A tryptophan on a strand of the target, metal-sulfur cluster biosynthesis protein YuaD from Capsulimonas, lay where two helices of a 64-residue minibinder came down on its surface. A second tryptophan, a tyrosine and a methionine extended this largely nonpolar site. All structures and binding outcomes described here were computed rather than measured, and experiments might show something different.

Target sequence: MDGHIRLQVAGVYIGGGGAVVSEPQSEIICDLGGIQGDRHYGFTKSAGVREKKFHPKGASIWNPRTWSAVSVEELAEIAASMGVAEIKAEWLGANLLFRGVGSLTSLPPMTRLVFSSGAILLVYGENLPCIGPANVIRKLATPLDIRLPQTFGKAAAKKRGLVGWVERAGVIRPGDTADVYLP

Starting binder sequence: MKSFGLSEEEIEDAKRLFREKGSAPEEELLSEAYKIAKKHSKSEEEAYQNFGKLAAFLQYLRRR

Folding the sequences together gives this model.
């Protein structure tokens, strides 16, 4: 297998309500529609403000983001650049927190994450920083006094993590590992 | 090296789509990817699975 990298699952989360913040779980159940119980579950989603150019608000459109993942390493970099003590994965609405790669977000589309439990996640692409998590961080994070702190958008550019689809169903738990298969 | 989990015909259709519409808005590319998935699938469930792979493959081509 080319590009043999092994990730450790540091945490798993579900965002069940209308809010950005996800909640830690002892496990997540993945099927082909996404993560059961998560607000981003489904092959389709309702069109929002961003999609209104071509789709009326509320219209059913394709959802390329049935899961989202971040890494301990990139969250630490974002926190340092923003001048906050820490950033928690749940503040970003993440479903998965990984450890073990310096730049999770740089993993290319078509990368497969093959979990020890048998689940396979297929990377669609990088996640982009947006106002929701920025507002959560502003409200919840403990500021540090640093010179020239960056906004969330700037600090998290190309560090905000990955989104994609579930290619094979399975259960993922903290402490599981995932082998990375590059395209 | 890489089958990407797609047939040769699916790969060729996706490459042609990318050459013709690679700069199109994401929503348009996803709609076209679904059409390719349906063309190569026997059921709606298979089409959704192939769609995810085709969509990710188009993003792979864009990043390269």
């Amino acid at each position: 297998m080319d590009g043999h990298i092994r990730l450790q699952v540091a945490g798993v989360y579900i965002g069940g309500g209308g809010a950005v913040v996800s909640e830690p779980q002892s496990e997540i159940i993945c099927d082909l529609g996404g993560i059961q119980g998560d607000r981003h579950y489904g092959f389709t989603k309702s069109a929002g403000v961003r999609e209104k150019k071509f789709h009326p608000k509320g219209a059913s459109i394709w959802n390329p983001r049935t899961w989202s993942a971040v890494s301990v390493e990139e969250l630490a970099e974002i926190a340092a650049s923003m001048g906050v003590a820490e950033i928690k994965a749940e503040w970003l609405g993440a479903n998965l927190l990984f450890r073990g790669v310096g730049s999770l977000t740089s993993l290319p589309p078509m990368t497969r994450l093959v979990f020890s439990s048998g689940a396979i996640l297929l990377v669609y692409g990088e996640n982009l920083p947006c106002i929701g998590p920025a507002n959560v961080i502003r409200k919840l994070a403990t500021p540090l006094d640093i010179r020239l702190p960056q906004t969330f958008g700037k600090a998290a550019a190309k560090k905000r993590g990955l989104v994609g689809w579930v290619e094979r169903a399975g259960v993922i738990r903290p402490g599981d590992t995932a082998d990375v298969y590059l395209p | 090296m890489k089958s990407f989990g797609l047939s040769e015909e699916e790969i060729e259709d996706a490459k042609r789509l990318f050459r013709e519409k690679g700069s199109a808005p994401e929503e348009e590319l996803l709609s076209e990817a679904y059409k390719i998935a349906k063309k190569h699938s026997k059921s709606e469930e298979e089409a959704y699975q192939n769609f995810g792979k085709l969509a990710a493959f188009l993003q792979y081509l864009r990043r390269r």

In the starting design, binder residues L30 and Y34 of helix 2 and Y48 and F51 of helix 3 gathered around that first tryptophan, target W62. Helix 3 continued across target W165, L122, Y124 and M110, and its R63 hydrogen-bonded to the target backbone at S106 and L107. Each trial made one substitution in the incumbent, the best design up to that point.

Trial 1 made F57Y in helix 3, where the phenylalanine rested against target M110. Predicted binding was far weaker. The variant could not be placed reliably on the target, so its contacts were unknown. Since tyrosine adds only a hydroxyl, the cost may have come from putting a polar group in nonpolar surroundings.

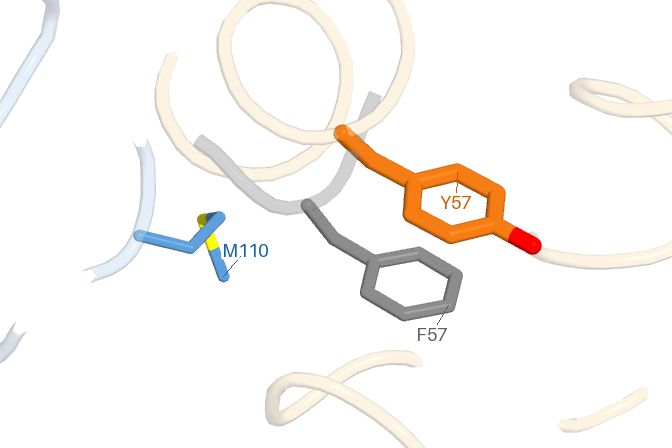
F57Y beside target M110, with the old side chain in gray, the new one in orange and target residues in blue. In every panel, a dashed line is a polar contact in that particular model; the description keeps to bonds found in a majority of the models.

In trial 2, P25G replaced a loop proline that preceded helix 2 and touched target F54. The calculation strongly disfavored it and gave no dependable complex. Glycine lacks both the ring's nonpolar surface and its backbone rigidity, and either loss could have mattered.

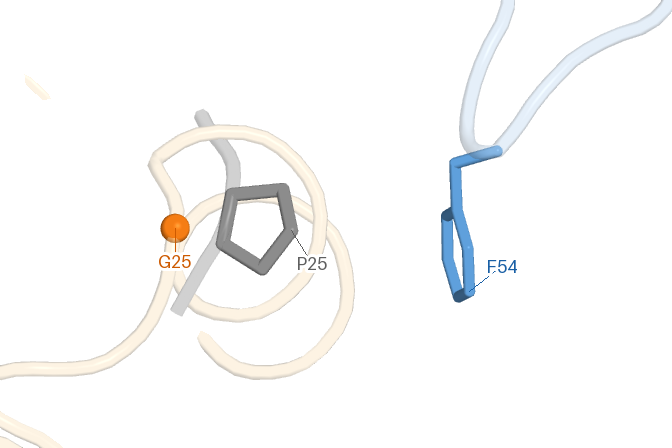
P25G, shown with target F54.

Trial 3 tested E26Q in helix 2. The glutamate formed a salt bridge with target R65, and both hydrogen-bonded to and lay against target Y124. Predicted binding became much weaker, and the binder's position was uncertain. Glutamine keeps roughly the same shape and can still form hydrogen bonds, which pointed to the negative charge as the important feature.

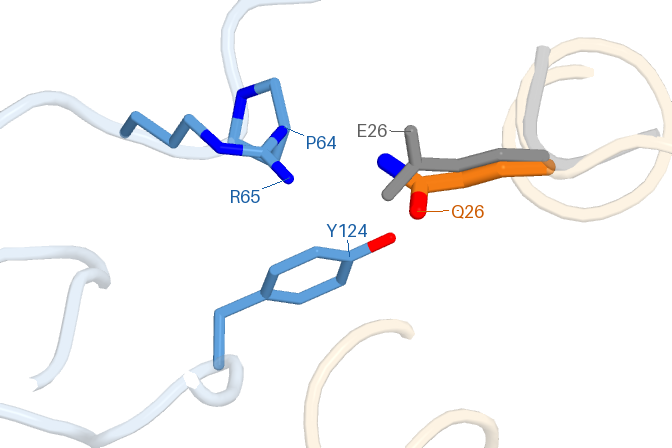
E26Q laid onto the incumbent's pose, with target P64, R65 and Y124.

Trial 4 introduced Q49Y at a helix 3 glutamine in contact with target L32. This substitution was heavily disfavored by the calculation. No trustworthy arrangement emerged to explain why, though a rigid aromatic ring may not have fitted where the slimmer, flexible glutamine did.

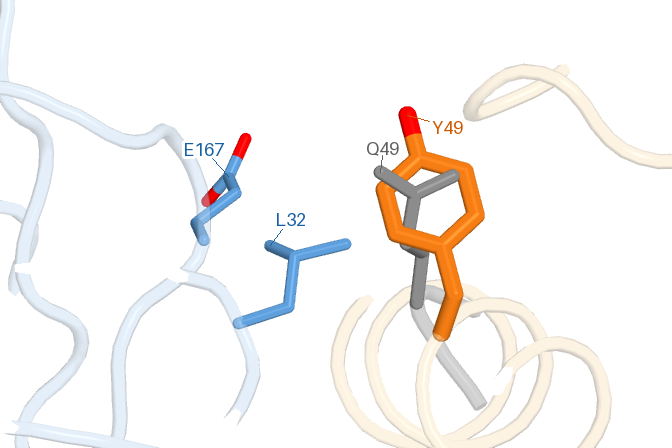
Q49Y near target L32 and E167.

A56I, in trial 5, enlarged a helix 3 alanine that sat against target M110 and L122. The result was far weaker predicted binding, without a well-defined complex. Those neighbors are nonpolar, so the likelier problem was size: a branched side chain could have held the helix away from the target's strands.

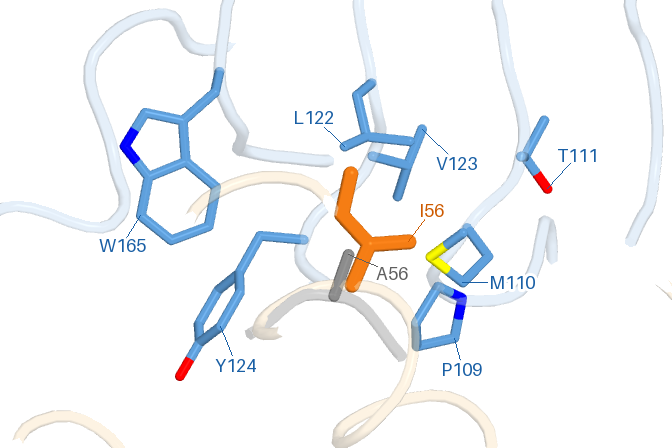
A56I superimposed on the incumbent's pose, among target residues including M110, L122, Y124 and W165.

Trial 6 made G52K in helix 3, where the glycine only grazed target L122 and W165. Predicted binding was far stronger, and this variant became the incumbent. The lysine lay along target W165 and hydrogen-bonded to the target backbone at L32 and V166. It probably filled a vacant space, its hydrocarbon stem covering the tryptophan while its amino group reached backbone carbonyls. Replacing glycine may also have steadied the helix.

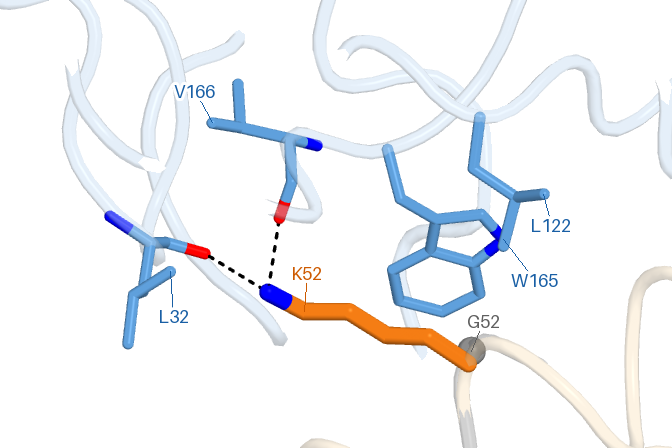
G52K with target L32, L122, W165 and V166.

With K52 in place, trial 7 tried F51L at a phenylalanine that touched both target tryptophans, W62 and W165. The calculation disfavored the substitution by a wide margin and left the binding geometry unresolved. Leucine is hydrophobic too, so the reach and flat face of the ring were probably what suited this spot.

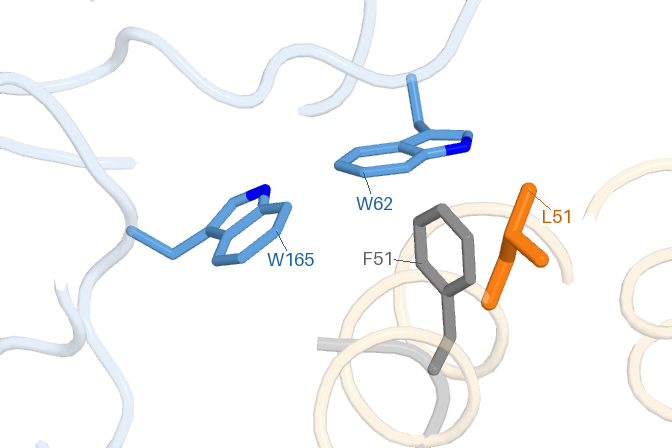
F51L alongside target W62 and W165.

Trial 8 made A55M one helical turn further along, where the alanine now made only glancing contact with target Y124 and W165. Binding was predicted to be much weaker, and no reliable placement was found. Light contact did not necessarily mean spare room, and the gap may have been too shallow for methionine.

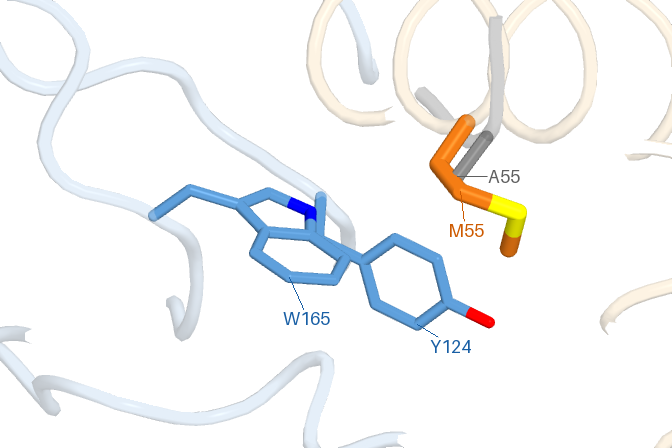
A55M overlaid on the incumbent's pose, next to target Y124 and W165.

In trial 9, Y48L replaced a helix 3 tyrosine nestled against target F43, W62 and W165. It was strongly disfavored by the calculation. The new contacts could not be established, but a shorter aliphatic side chain would plausibly have failed to span this aromatic cluster.

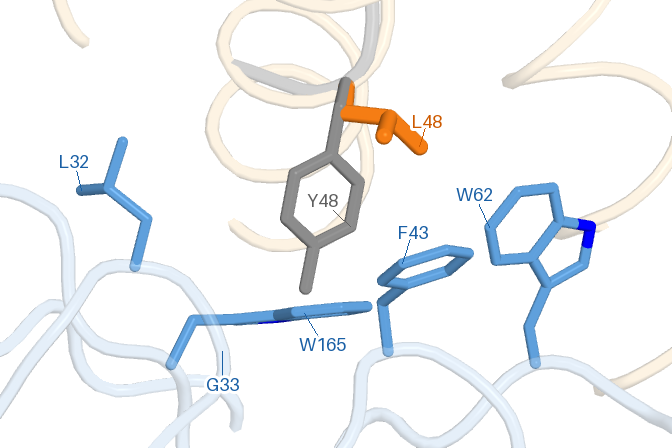
Y48L laid onto the incumbent's pose, with target residues including F43, W62 and W165.

Trial 10 made F4V in the binder's N-terminal loop. The phenylalanine touched target M110 and P183, and a backbone hydrogen bond linked it to target R112. Predicted binding was essentially unchanged, and the incumbent stayed. Valine kept M110 and the hydrogen bond but lost P183. Elsewhere, binder A55 settled against target W165, binder Y60 left target M110, and binder K53 approached the similarly charged target R112. The phenyl ring appeared dispensable, although these shifts may have offset one another.

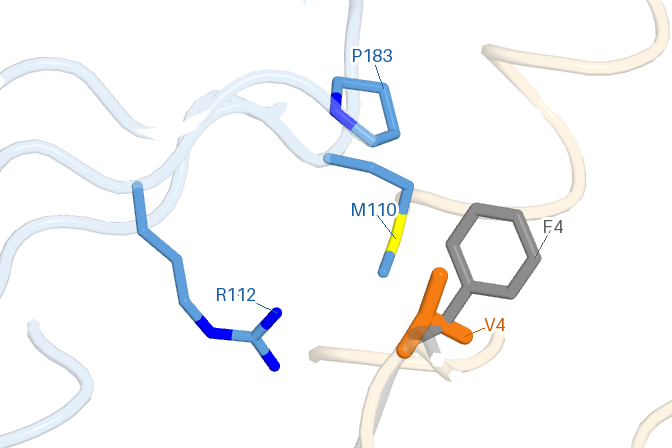
F4V with target M110, R112 and P183.

Trial 11 applied F4Y to the same phenylalanine, with its contacts to target M110, P183 and R112. Predicted binding was stronger, and Y4 joined K52 in the new incumbent. The tyrosine retained M110 and the backbone hydrogen bond, gave up P183, and lay against target R112 and L122. Binder M1 also reached target M110, and binder A55 met target W165. In exchange, binder K52 lost its hydrogen bond to target L32, binder Y60 left target P109, and binder K53 drew near target R112. Since the A55 and K53 shifts had also accompanied valine, broader coverage of the target's strands seemed the better explanation.

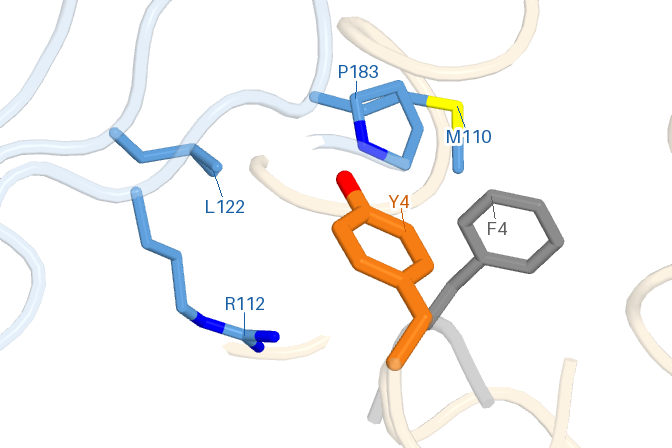
F4Y among target M110, R112, L122 and P183.

Trial 12 tested L30M in helix 2, where the leucine fitted against target W62, P64 and Y124. The calculation strongly disfavored it. Methionine kept only W62, and the salt bridge from binder E26 to target R65 disappeared. Several shifts from the previous trial also reversed, including the contact of binder Y4 with the side of target R112. Leucine's branched shape may have seated helix 2 so that its glutamate could reach the arginine.

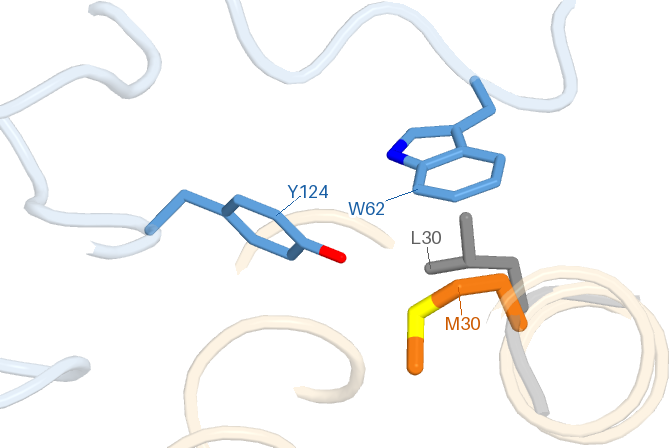
L30M with target W62 and Y124, the earlier binder laid onto the new pose.

Trial 13 repeated A55M, now in the incumbent carrying Y4, whose alanine rested on target W165. Predicted binding was again far weaker, with no credible complex. The same result in two backgrounds supported the inference that space here was limited.

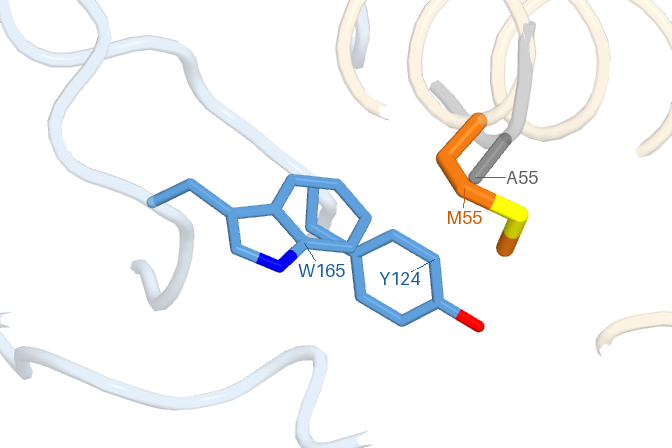
A55M superimposed on the incumbent's pose, with target Y124 and W165.

In trial 14, K53Y replaced the helix 3 lysine whose positive charge lay close to that of target R112. The substitution was disfavored by the calculation. The tyrosine removed that pairing, touched target L122 and E167, and hydrogen-bonded to E167. However, binder Q49 lost its hydrogen bond to the E167 backbone, and the backbone link to target R112 moved from binder Y4 to S3. The new contacts may have been worth less than those they disturbed.

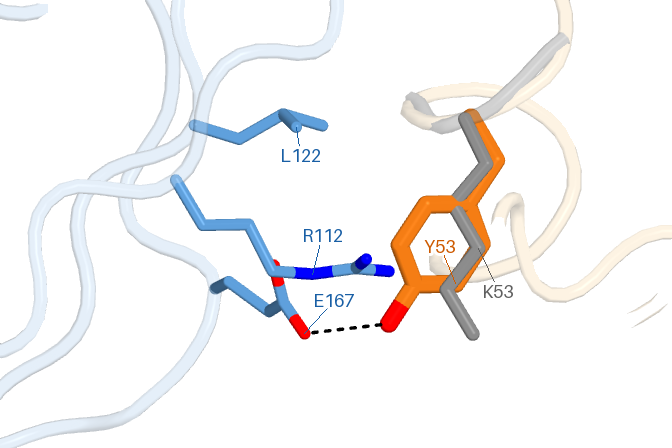
K53Y near target R112, L122 and E167.

Trial 15 returned to F51L, with the phenylalanine still bridging target W62 and W165. Much weaker predicted binding followed, and the binder once more had no settled position. Having Y4 elsewhere in the interface apparently did not make up for the missing ring.

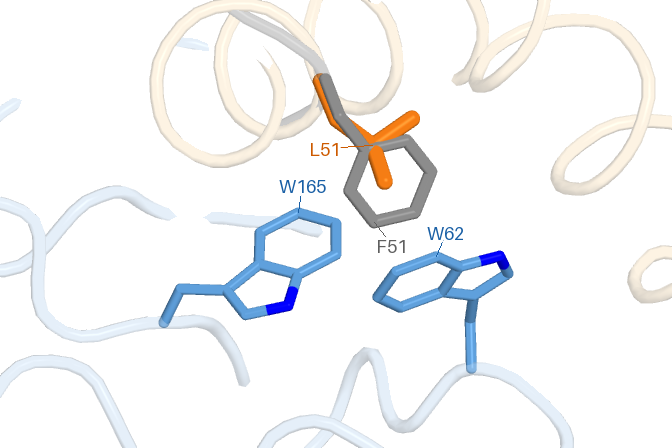
F51L overlaid on the incumbent's pose, beside target W62 and W165.

Trial 16 made S31A at a helix 2 serine that just brushed target W62. The calculation showed no clear preference, so the serine was kept. Alanine made the same marginal contact, suggesting that the hydroxyl contributed little.

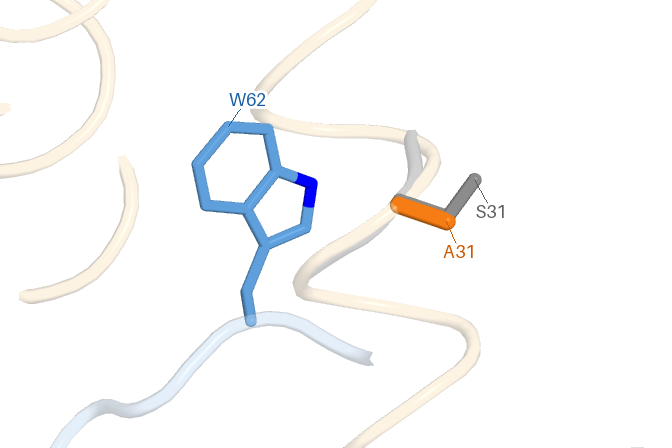
S31A next to target W62.

E45R, in trial 17, reversed the charge of a helix 3 glutamate that had no consistent contact with the target. Predicted binding was far weaker, and the variant could not be positioned with confidence. The contacts did not explain this, though altered charge balance or helix stability was a possibility.

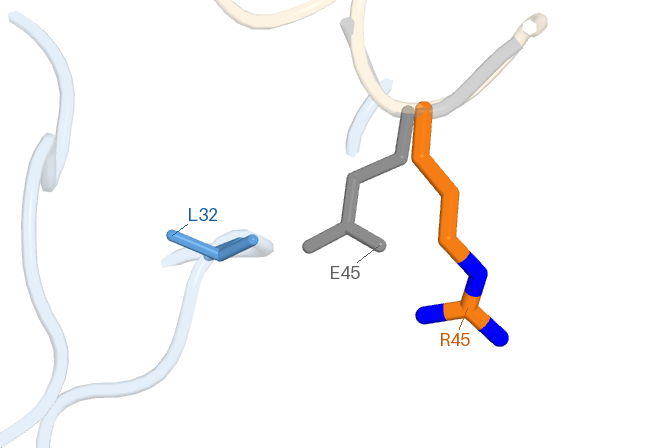
E45R laid onto the incumbent's pose, with target L32.

Trial 18 made Y4L, replacing the tyrosine that lay against target M110, R112 and L122 and shared a backbone hydrogen bond with R112. Binding was predicted to be weaker. Leucine still touched M110 and R112 but lost L122 and the hydrogen bond. Phenylalanine and valine had also lacked L122, so tyrosine's advantage may have lain in reaching that residue while preserving the backbone link.

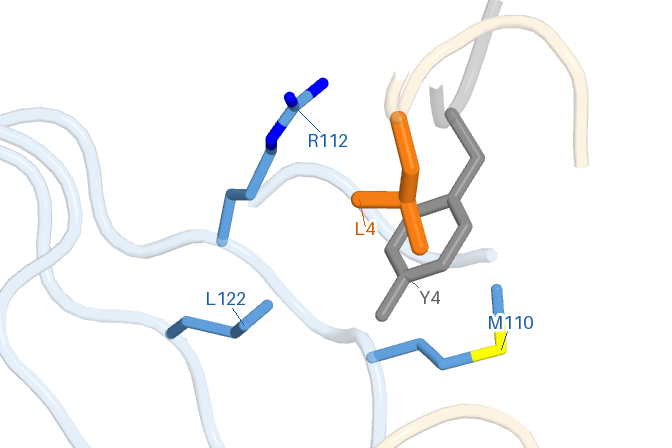
Y4L with target M110, R112 and L122.

The best design overall was the incumbent from trial 11, carrying G52K and F4Y. Its predicted binding was far stronger than that of the starting design, and its interface was modelled with confidence.

Final binder sequence: MKSYGLSEEEIEDAKRLFREKGSAPEEELLSEAYKIAKKHSKSEEEAYQNFKKLAAFLQYLRRR

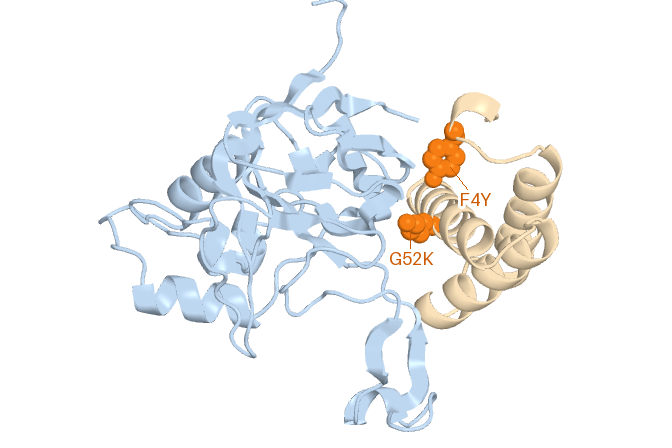
The final complex, with the target in pale blue, the binder in pale orange and the substituted side chains, Y4 and K52, as orange spheres.

The predictions favored a binder that met target W62 and W165 with aromatic rings at binder positions 48 and 51, together with a lysine at 52 that lay along W165 and reached the target backbone. On the same helix, they preferred small alanines at 55 and 56 and phenylalanine at 57, against target M110. Helix 2 did best with a negative charge at 26, facing target R65, and a branched leucine at 30, with proline at 25 leading into it. Tyrosine was the best residue tried at position 4, covering target M110, R112 and L122, while position 31 accepted serine or alanine.

The predictions disfavored trading the central rings for leucine, adding bulk at 55 or 56, neutralizing 26, and placing tyrosine at 49, 53 or 57. They also argued against arginine at 45, even though the glutamate there had no steady partner on the target.